# Mutating a minibinder against an archaeal AsnC/Lrp protein

The target is an archaeal transcription regulator AsnC/Lrp ligand binding domain-containing protein.

Target sequence: MQSGISVFIGAVTDEKIKTANIVASIRPVKGVKTIYELTGTLDLLIFAQSDSLHEINNLVEAVRACGGVKETTTYIVLESTENKQ

Starting binder: SKREILRQLVEYFGDRVRVPPPEVGGDWVAASVRVVDDDGNVQYEAASYIPASSPEAVAEAQRRREEFARIVEEARAELAAQQ

Structure prediction before any mutation:
Amino acid sequence: MQSGISVFIGAVTDEKIKTANIVASIRPVKGVKTIYELTGTLDLLIFAQSDSLHEINNLVEAVRACGGVKETTTYIVLESTENKQ
Amino acid sequence: SKREILRQLVEYFGDRVRVPPPEVGGDWVAASVRVVDDDGNVQYEAASYIPASSPEAVAEAQRRREEFARIVEEARAELAAQQ
């Protein structure tokens, strides 16, 4: 059984729209698991998972369609290391 | 696996997949595979980072880039043979 695909979506948002409203519009997108509000060059970092790149592309386009999302770049997880302490 | 993810990128995005030269930062180097749009903007990135910028780290990033390039070209050849 193949494991799913995990991505982090880096988003730049419109400063004229309250971040809380943008986050609220992203939350229902299928596959979105966690939304992080950041300081720095990116405004949001969105962790998402799906079974295929087709589904990942669909969820990324749904995020880009949310009001206040200006630009995104999606970082595909190739490998992960869990640091269990 | 890395190989399977890269093959899926080629399958889904075709000729938009790029394997650029390694990127050298101040304290890191990276090998990557990118998917670009019509304007050349990076839509997707899958990257392998080395937290050093020594000559050894650069050489390793070059080896990783070569591996990514081989996987991408192999996937392209497989798709062409299926057509």
């Amino acid at each position: 059984m193949q494991s799913g695909i995990s991505v982090f979506i880096g988003a730049v948002t419109d400063e004229k729209i309250k971040t809380a409203n943008i986050v609220a519009s992203i939350r229902p997108v299928k596959g979105v698991k966690t939304i992080y509000e950041l300081t720095g060059t990116l405004d949001l970092l969105i962790f998402a998972q799906s079974d295929s790149l087709h589904e990942i592309n669909n969820l990324v386009e749904a995020v880009r369609a949310c009001g206040g999302v200006k630009e995104t770049t999606t970082y595909i997880v190739l490998e992960s290391t869990e640091n269990k302490q | 696996s890395k190989r399977e993810i890269l093959r899926q990128l080629v399958e889904y995005f075709g000729d938009r997949v790029r394997v650029p030269p390694p990127e050298v930062g101040g304290d890191w180097v990276a090998a990557s595979v990118r998917v670009v749009d019509d304007d050349g903007n990076v839509q997707y990135e899958a990257a392998s980072y080395i937290p050093a910028s020594s000559p050894e780290a650069v050489a390793e990033a070059q080896r990783r880039r070569e591996e990514f390039a081989r996987i991408v070209e192999e996937a392209r050849a497989e798709l062409a043979a299926q057509q």

All structures and outcomes here are computed predictions, so experiments might show something different.

## Step 1: L6F and N41R

What do phenylalanine in the binder's first helix and arginine in a loop do?

Prediction: The design ranks higher and becomes the reference, on which further mutations are made. Binder Leu6 only grazes target Leu78, whereas the larger Phe6 packs against it. Binder Arg41 forms a salt bridge with target Glu71, where Asn41 has no lasting partner. Either mutation could explain the gain.

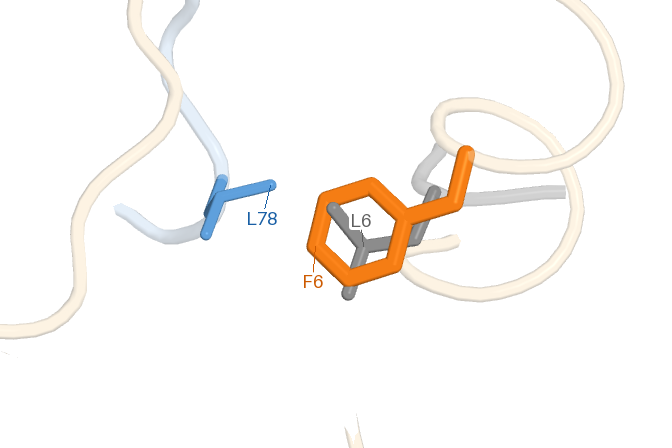
L6F beside target Leu78, with the old side chain gray, the new one orange and target residues blue. These views use one predicted model apiece and draw its polar contacts as dashes; the text counts only contacts that most of the models share.

## Step 2: L9K, V42I and E45R

How do positive charges in helix 1 and strand 2 fare alongside a loop isoleucine?

Prediction: Binding is far less likely, by the model, which cannot place the binder reliably. In the reference, binder Leu9 rests on target Leu53 and Ile76, while binder Val42 and Glu45 make backbone hydrogen bonds. Burying lysine's charge between hydrophobic residues is a plausible cost.

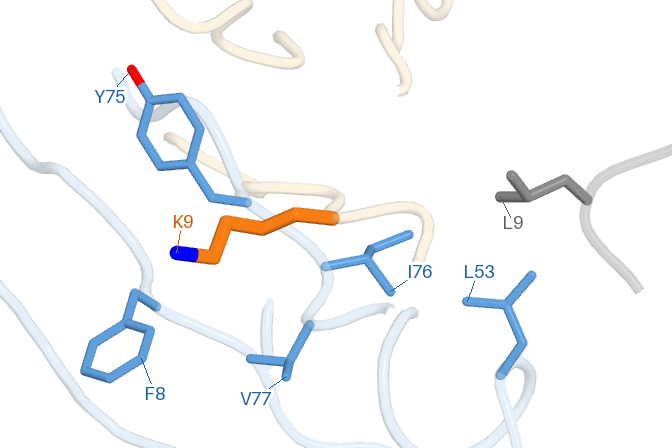
L9K laid onto the reference pose, near target Leu53 and Ile76.

## Step 3: Y12N and Y44Q

Can amides replace the tyrosines in helix 1 and strand 2?

Prediction: The variant ranks far lower, with no dependable binding arrangement. In the reference, binder Tyr12 lies against target His54 and Asn57. Binder Tyr44 hydrogen-bonds to target Asn57 and covers target Val60, Thr74 and Ile76, a surface glutamine probably cannot fill.

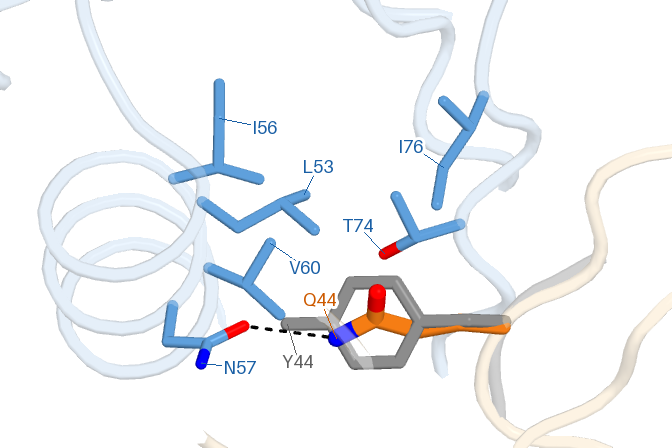
Y44Q among target Asn57, Val60, Thr74 and Ile76.

## Step 4: Y12E, R41N and Q43K

What follows from redistributing charge across helix, loop and strand?

Prediction: The ranking is about the same, and the reference stays. Binder Asn41 gives up the salt bridge to target Glu71, while binder Lys43 gains one with target Glu61 but sits near the target's positive Arg64. Binder Glu12 hydrogen-bonds to target His54. Gains and losses may cancel.

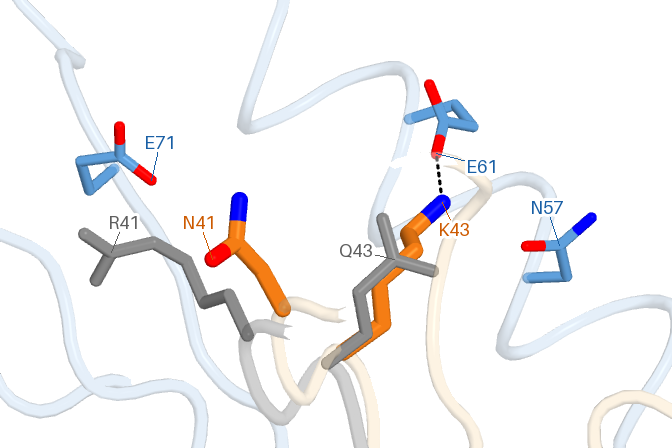
Q43K and R41N with target Asn57, Glu61 and Glu71.

## Step 5: L9F and Q43E

What if helix 1 gains a ring and strand 2 an acid?

Prediction: The modelled interaction gets much weaker. Both positions keep their partners, but binder Tyr44 loses contact with target Ile76. Binder Phe9 also touches that isoleucine, so its bulk may crowd the shared site.

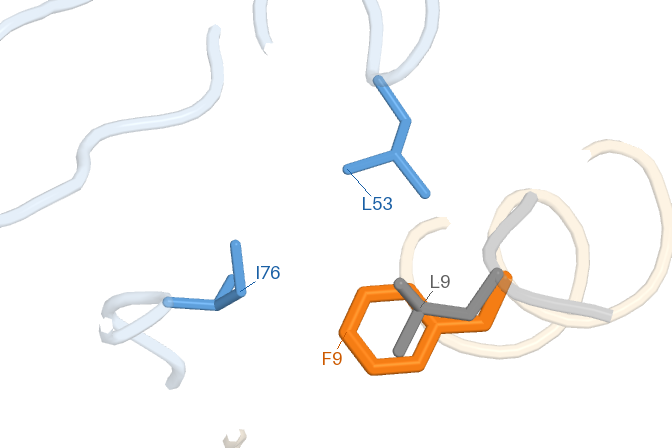
L9F beside target Leu53 and Ile76.

## Step 6: I5K, Y44E and A46L

How does the binder respond to two new charges and a larger strand residue?

Prediction: These mutations are expected to reduce affinity sharply, and the binder's placement becomes uncertain. Binder Ile5, Tyr44 and Ala46 together cover target Ile76 and Leu78 in the reference. Charged side chains probably suit this hydrophobic patch poorly.

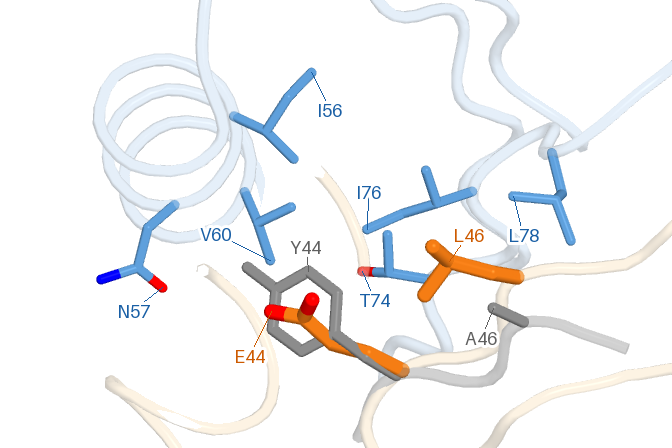
Y44E and A46L near target Val60, Ile76 and Leu78.

## Step 7: L9Y, R41K and A46R

What comes of a helix tyrosine, a loop lysine and a strand arginine?

Prediction: This design is far inferior by the score, and no convincing complex emerges. Binder Tyr9 and Arg46 would bring bulk and polarity to positions facing target Leu53, Ile76 and Leu78, which may be the difficulty.

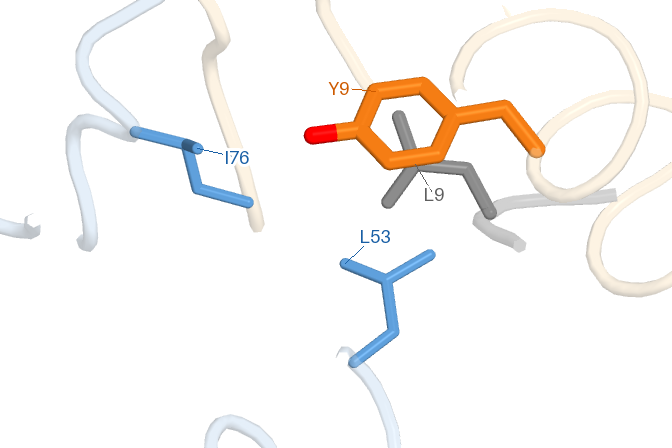
L9Y with target Leu53 and Ile76.

## Step 8: I5V and A47P

Does it matter if a helix side chain shortens and strand 2 takes a proline?

Prediction: The pair ranks lower. Binder Ile5 reaches target Ile76 and Leu78, but the shorter valine keeps only the latter. Binder Pro47 merely brushes the target, though proline may distort the strand.

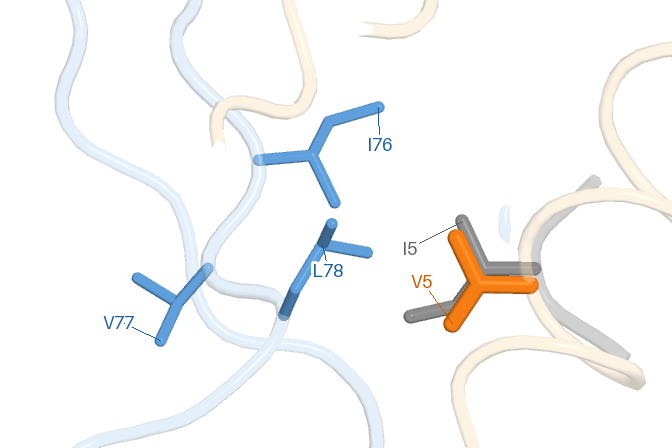
I5V near target Ile76, Val77 and Leu78.

## Step 9: I5M and A46V

How do two hydrophobic swaps, in helix 1 and strand 2, compare?

Prediction: The modelled interaction weakens. Binder Met5 trades target Leu78 for the target's own Ile5, and binder Val46 adds target Ile76. Meanwhile, binder Phe6 and Leu9 lose packing, and binder Gln8 loses its hydrogen bond to the target's Leu53 backbone. The new contacts seem to displace existing ones.

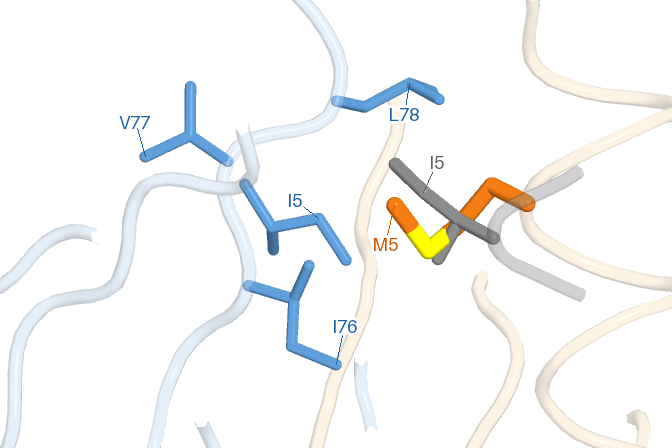
I5M among target Ile5, Ile76 and Leu78.

## Step 10: Q43Y and A46L

What do two larger side chains on strand 2 bring?

Prediction: Reduced affinity is expected. Binder Tyr43 adds contacts with target Val60, Glu61 and Arg64, and binder Leu46 reaches target Ile76. However, binder Ile5 and Leu9 both lose that isoleucine, suggesting that a bulkier strand pushes the helix aside.

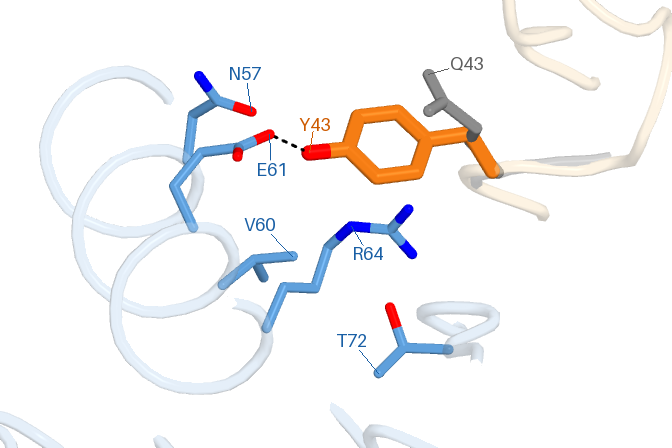
Q43Y beside target Val60, Glu61 and Arg64.

## Step 11: L9F and A47L

What happens when Phe9 in the binder's helix is paired with a strand leucine?

Prediction: By the model, this variant is much less likely to bind, and its position is unresolved. Binder Ala47 hardly meets the target in the reference. Since step 5 shares L9F, suspicion falls on the ring.

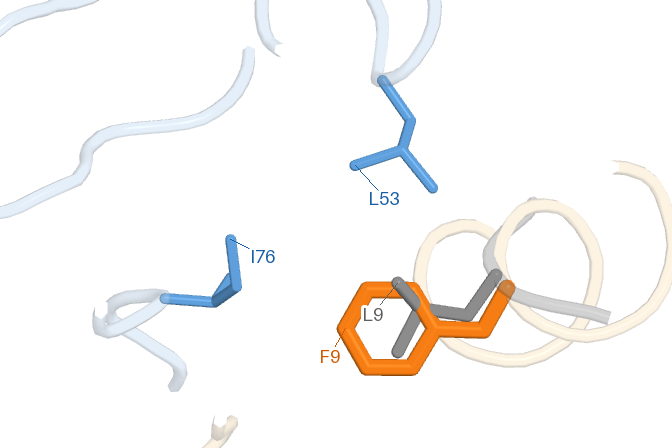
L9F near target Leu53 and Ile76.

## Step 12: L9V, Y12D and A46L

Can smaller helix residues balance a larger strand residue?

Prediction: The combination ranks far lower and yields no trustworthy complex. Valine may be too short to span target Leu53 and Ile76 as binder Leu9 does, although the other mutations could contribute.

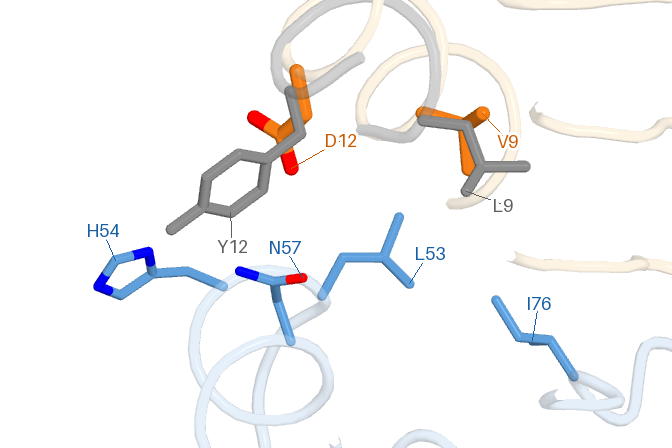
Y12D and L9V with target Leu53, His54, Asn57 and Ile76.

## Step 13: F6L, E45I and A46I

What if binder Leu6 returns and strand 2 gains two isoleucines?

Prediction: The result is inferior by the score. Binder Ile45 adds packing on target Tyr75, and binder Ile46 on target Ile76. Losses along the helix may outweigh this: binder positions 5 and 6 let go of target Ile76 and Leu78, respectively, and binder Gln8 loses its hydrogen bond.

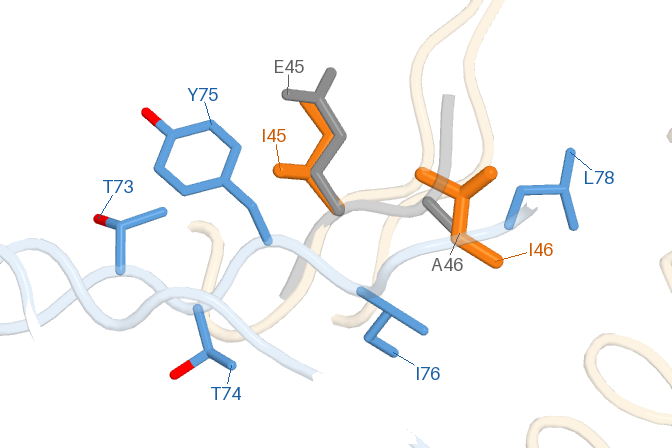
E45I and A46I beside target Tyr75, Ile76 and Leu78.

## Step 14: Y12V, V36L and Q43E

How does a helix valine fare with leucine in strand 1 and glutamate in strand 2?

Prediction: The modelled interaction gets much stronger, making this the new reference. Binder Val12 keeps tyrosine's contacts with target His54 and Asn57 and adds target Leu53, while binder Phe13 settles against target Asn57. Binder Leu36 makes no steady contact, and binder Glu43 sits near the like-charged target Glu61. A closer helix fit is therefore a plausible cause, though no mutation is isolated.

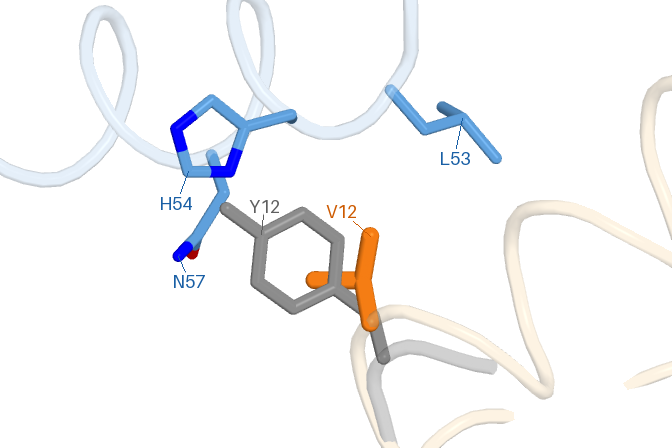
Y12V with target Leu53, His54 and Asn57.

## Step 15: I5M, Y44W and E45F

What is the effect of large aromatics on strand 2 plus a helix methionine?

Prediction: A large reduction in affinity is expected. Binder Trp44 adds target Leu53 and Ile56 but lacks tyrosine's hydrogen bond to target Asn57. Binder Phe45 gains target Tyr75, while binder Val12 loses target Leu53. The missing bond and crowding may outweigh the extra packing.

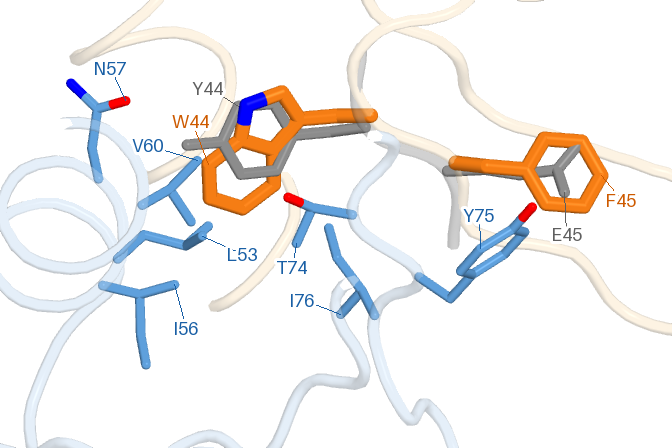
Y44W and E45F among target Leu53, Ile56, Asn57 and Tyr75.

## Step 16: V29A and S48M

What comes of trimming a side chain on strand 1 and lengthening one on strand 2?

Prediction: The ranking is essentially unchanged, so neither mutation is kept. Binder position 29 has no stable target contact either way, and binder Met48 only skims target Leu78 and Glu79.

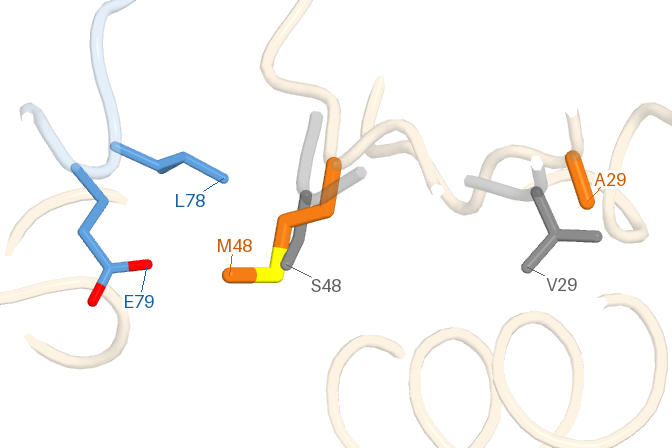
S48M and V29A, with target Leu78 and Glu79.

## Step 17: G26D, E45Q and A47L

How does a loop aspartate combine with glutamine and leucine on strand 2?

Prediction: The design is less likely to bind, by the model. Binder Gln45 keeps its backbone bonds and adds target Tyr75, while binder positions 26 and 47 still make little or no contact. The contacts do not explain the decline.

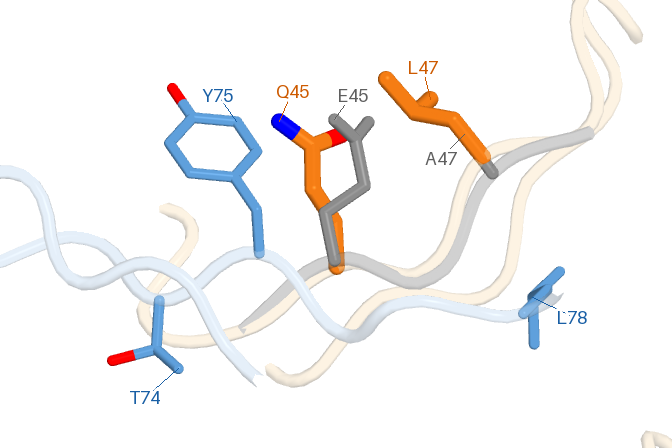
E45Q and A47L near target Thr74, Tyr75 and Leu78.

## Step 18: V29A and E43D

What does a shorter acid on strand 2 do alongside alanine on strand 1?

Prediction: The design is superior by the score and becomes the reference. Binder Asp43 swaps glutamate's closeness to target Glu61 for a salt bridge with target Arg64, although binder Arg41 loses its bridge to target Glu71. Because V29A also appears in the neutral step 16, E43D is the likelier cause.

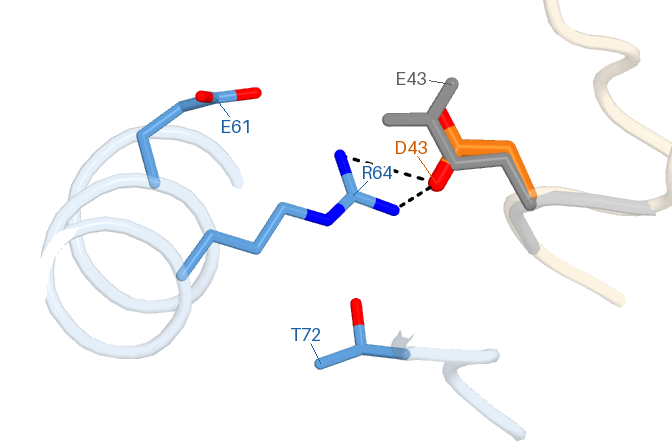
E43D beside target Glu61, Arg64 and Thr72.

## The design with L6F, Y12V, V29A, V36L, N41R and Q43D

The best design combines steps 1, 14 and 18. It ranks far higher than the start, and its interface is predicted with confidence.

Final binder: SKREIFRQLVEVFGDRVRVPPPEVGGDWAAASVRVLDDDGRVDYEAASYIPASSPEAVAEAQRRREEFARIVEEARAELAAQQ

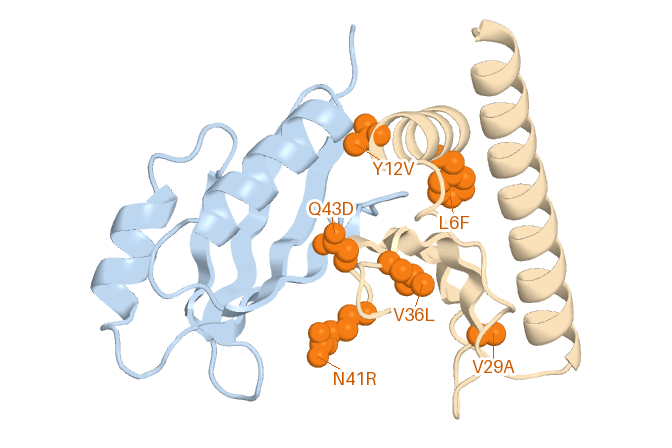
The final complex, with the target pale blue, the binder pale orange and side chains that differ from the start as orange spheres.

## What this target wants from a binder

The predictions favor a binder strand whose backbone at positions 43 and 45 pairs with target Thr74 and Ile76, beside a helix covering target Leu53, Ile76 and Leu78. On that helix they favor hydrophobic Ile5, Phe6 and Leu9, a compact Val12 and a hydrogen-bonding Gln8. On the strand they favor Asp43 facing target Arg64, Tyr44 for both its ring and its hydroxyl, and a small Ala46.

Mutations come in groups here, so individual preferences remain inferences. Still, every variant replacing binder Leu9 or Tyr44 ranks far lower, and every one enlarging binder Ala46 ranks lower or far lower. The predictions favor keeping charge off the hydrophobic patch and avoiding bulk that gains strand contacts at the helix's expense.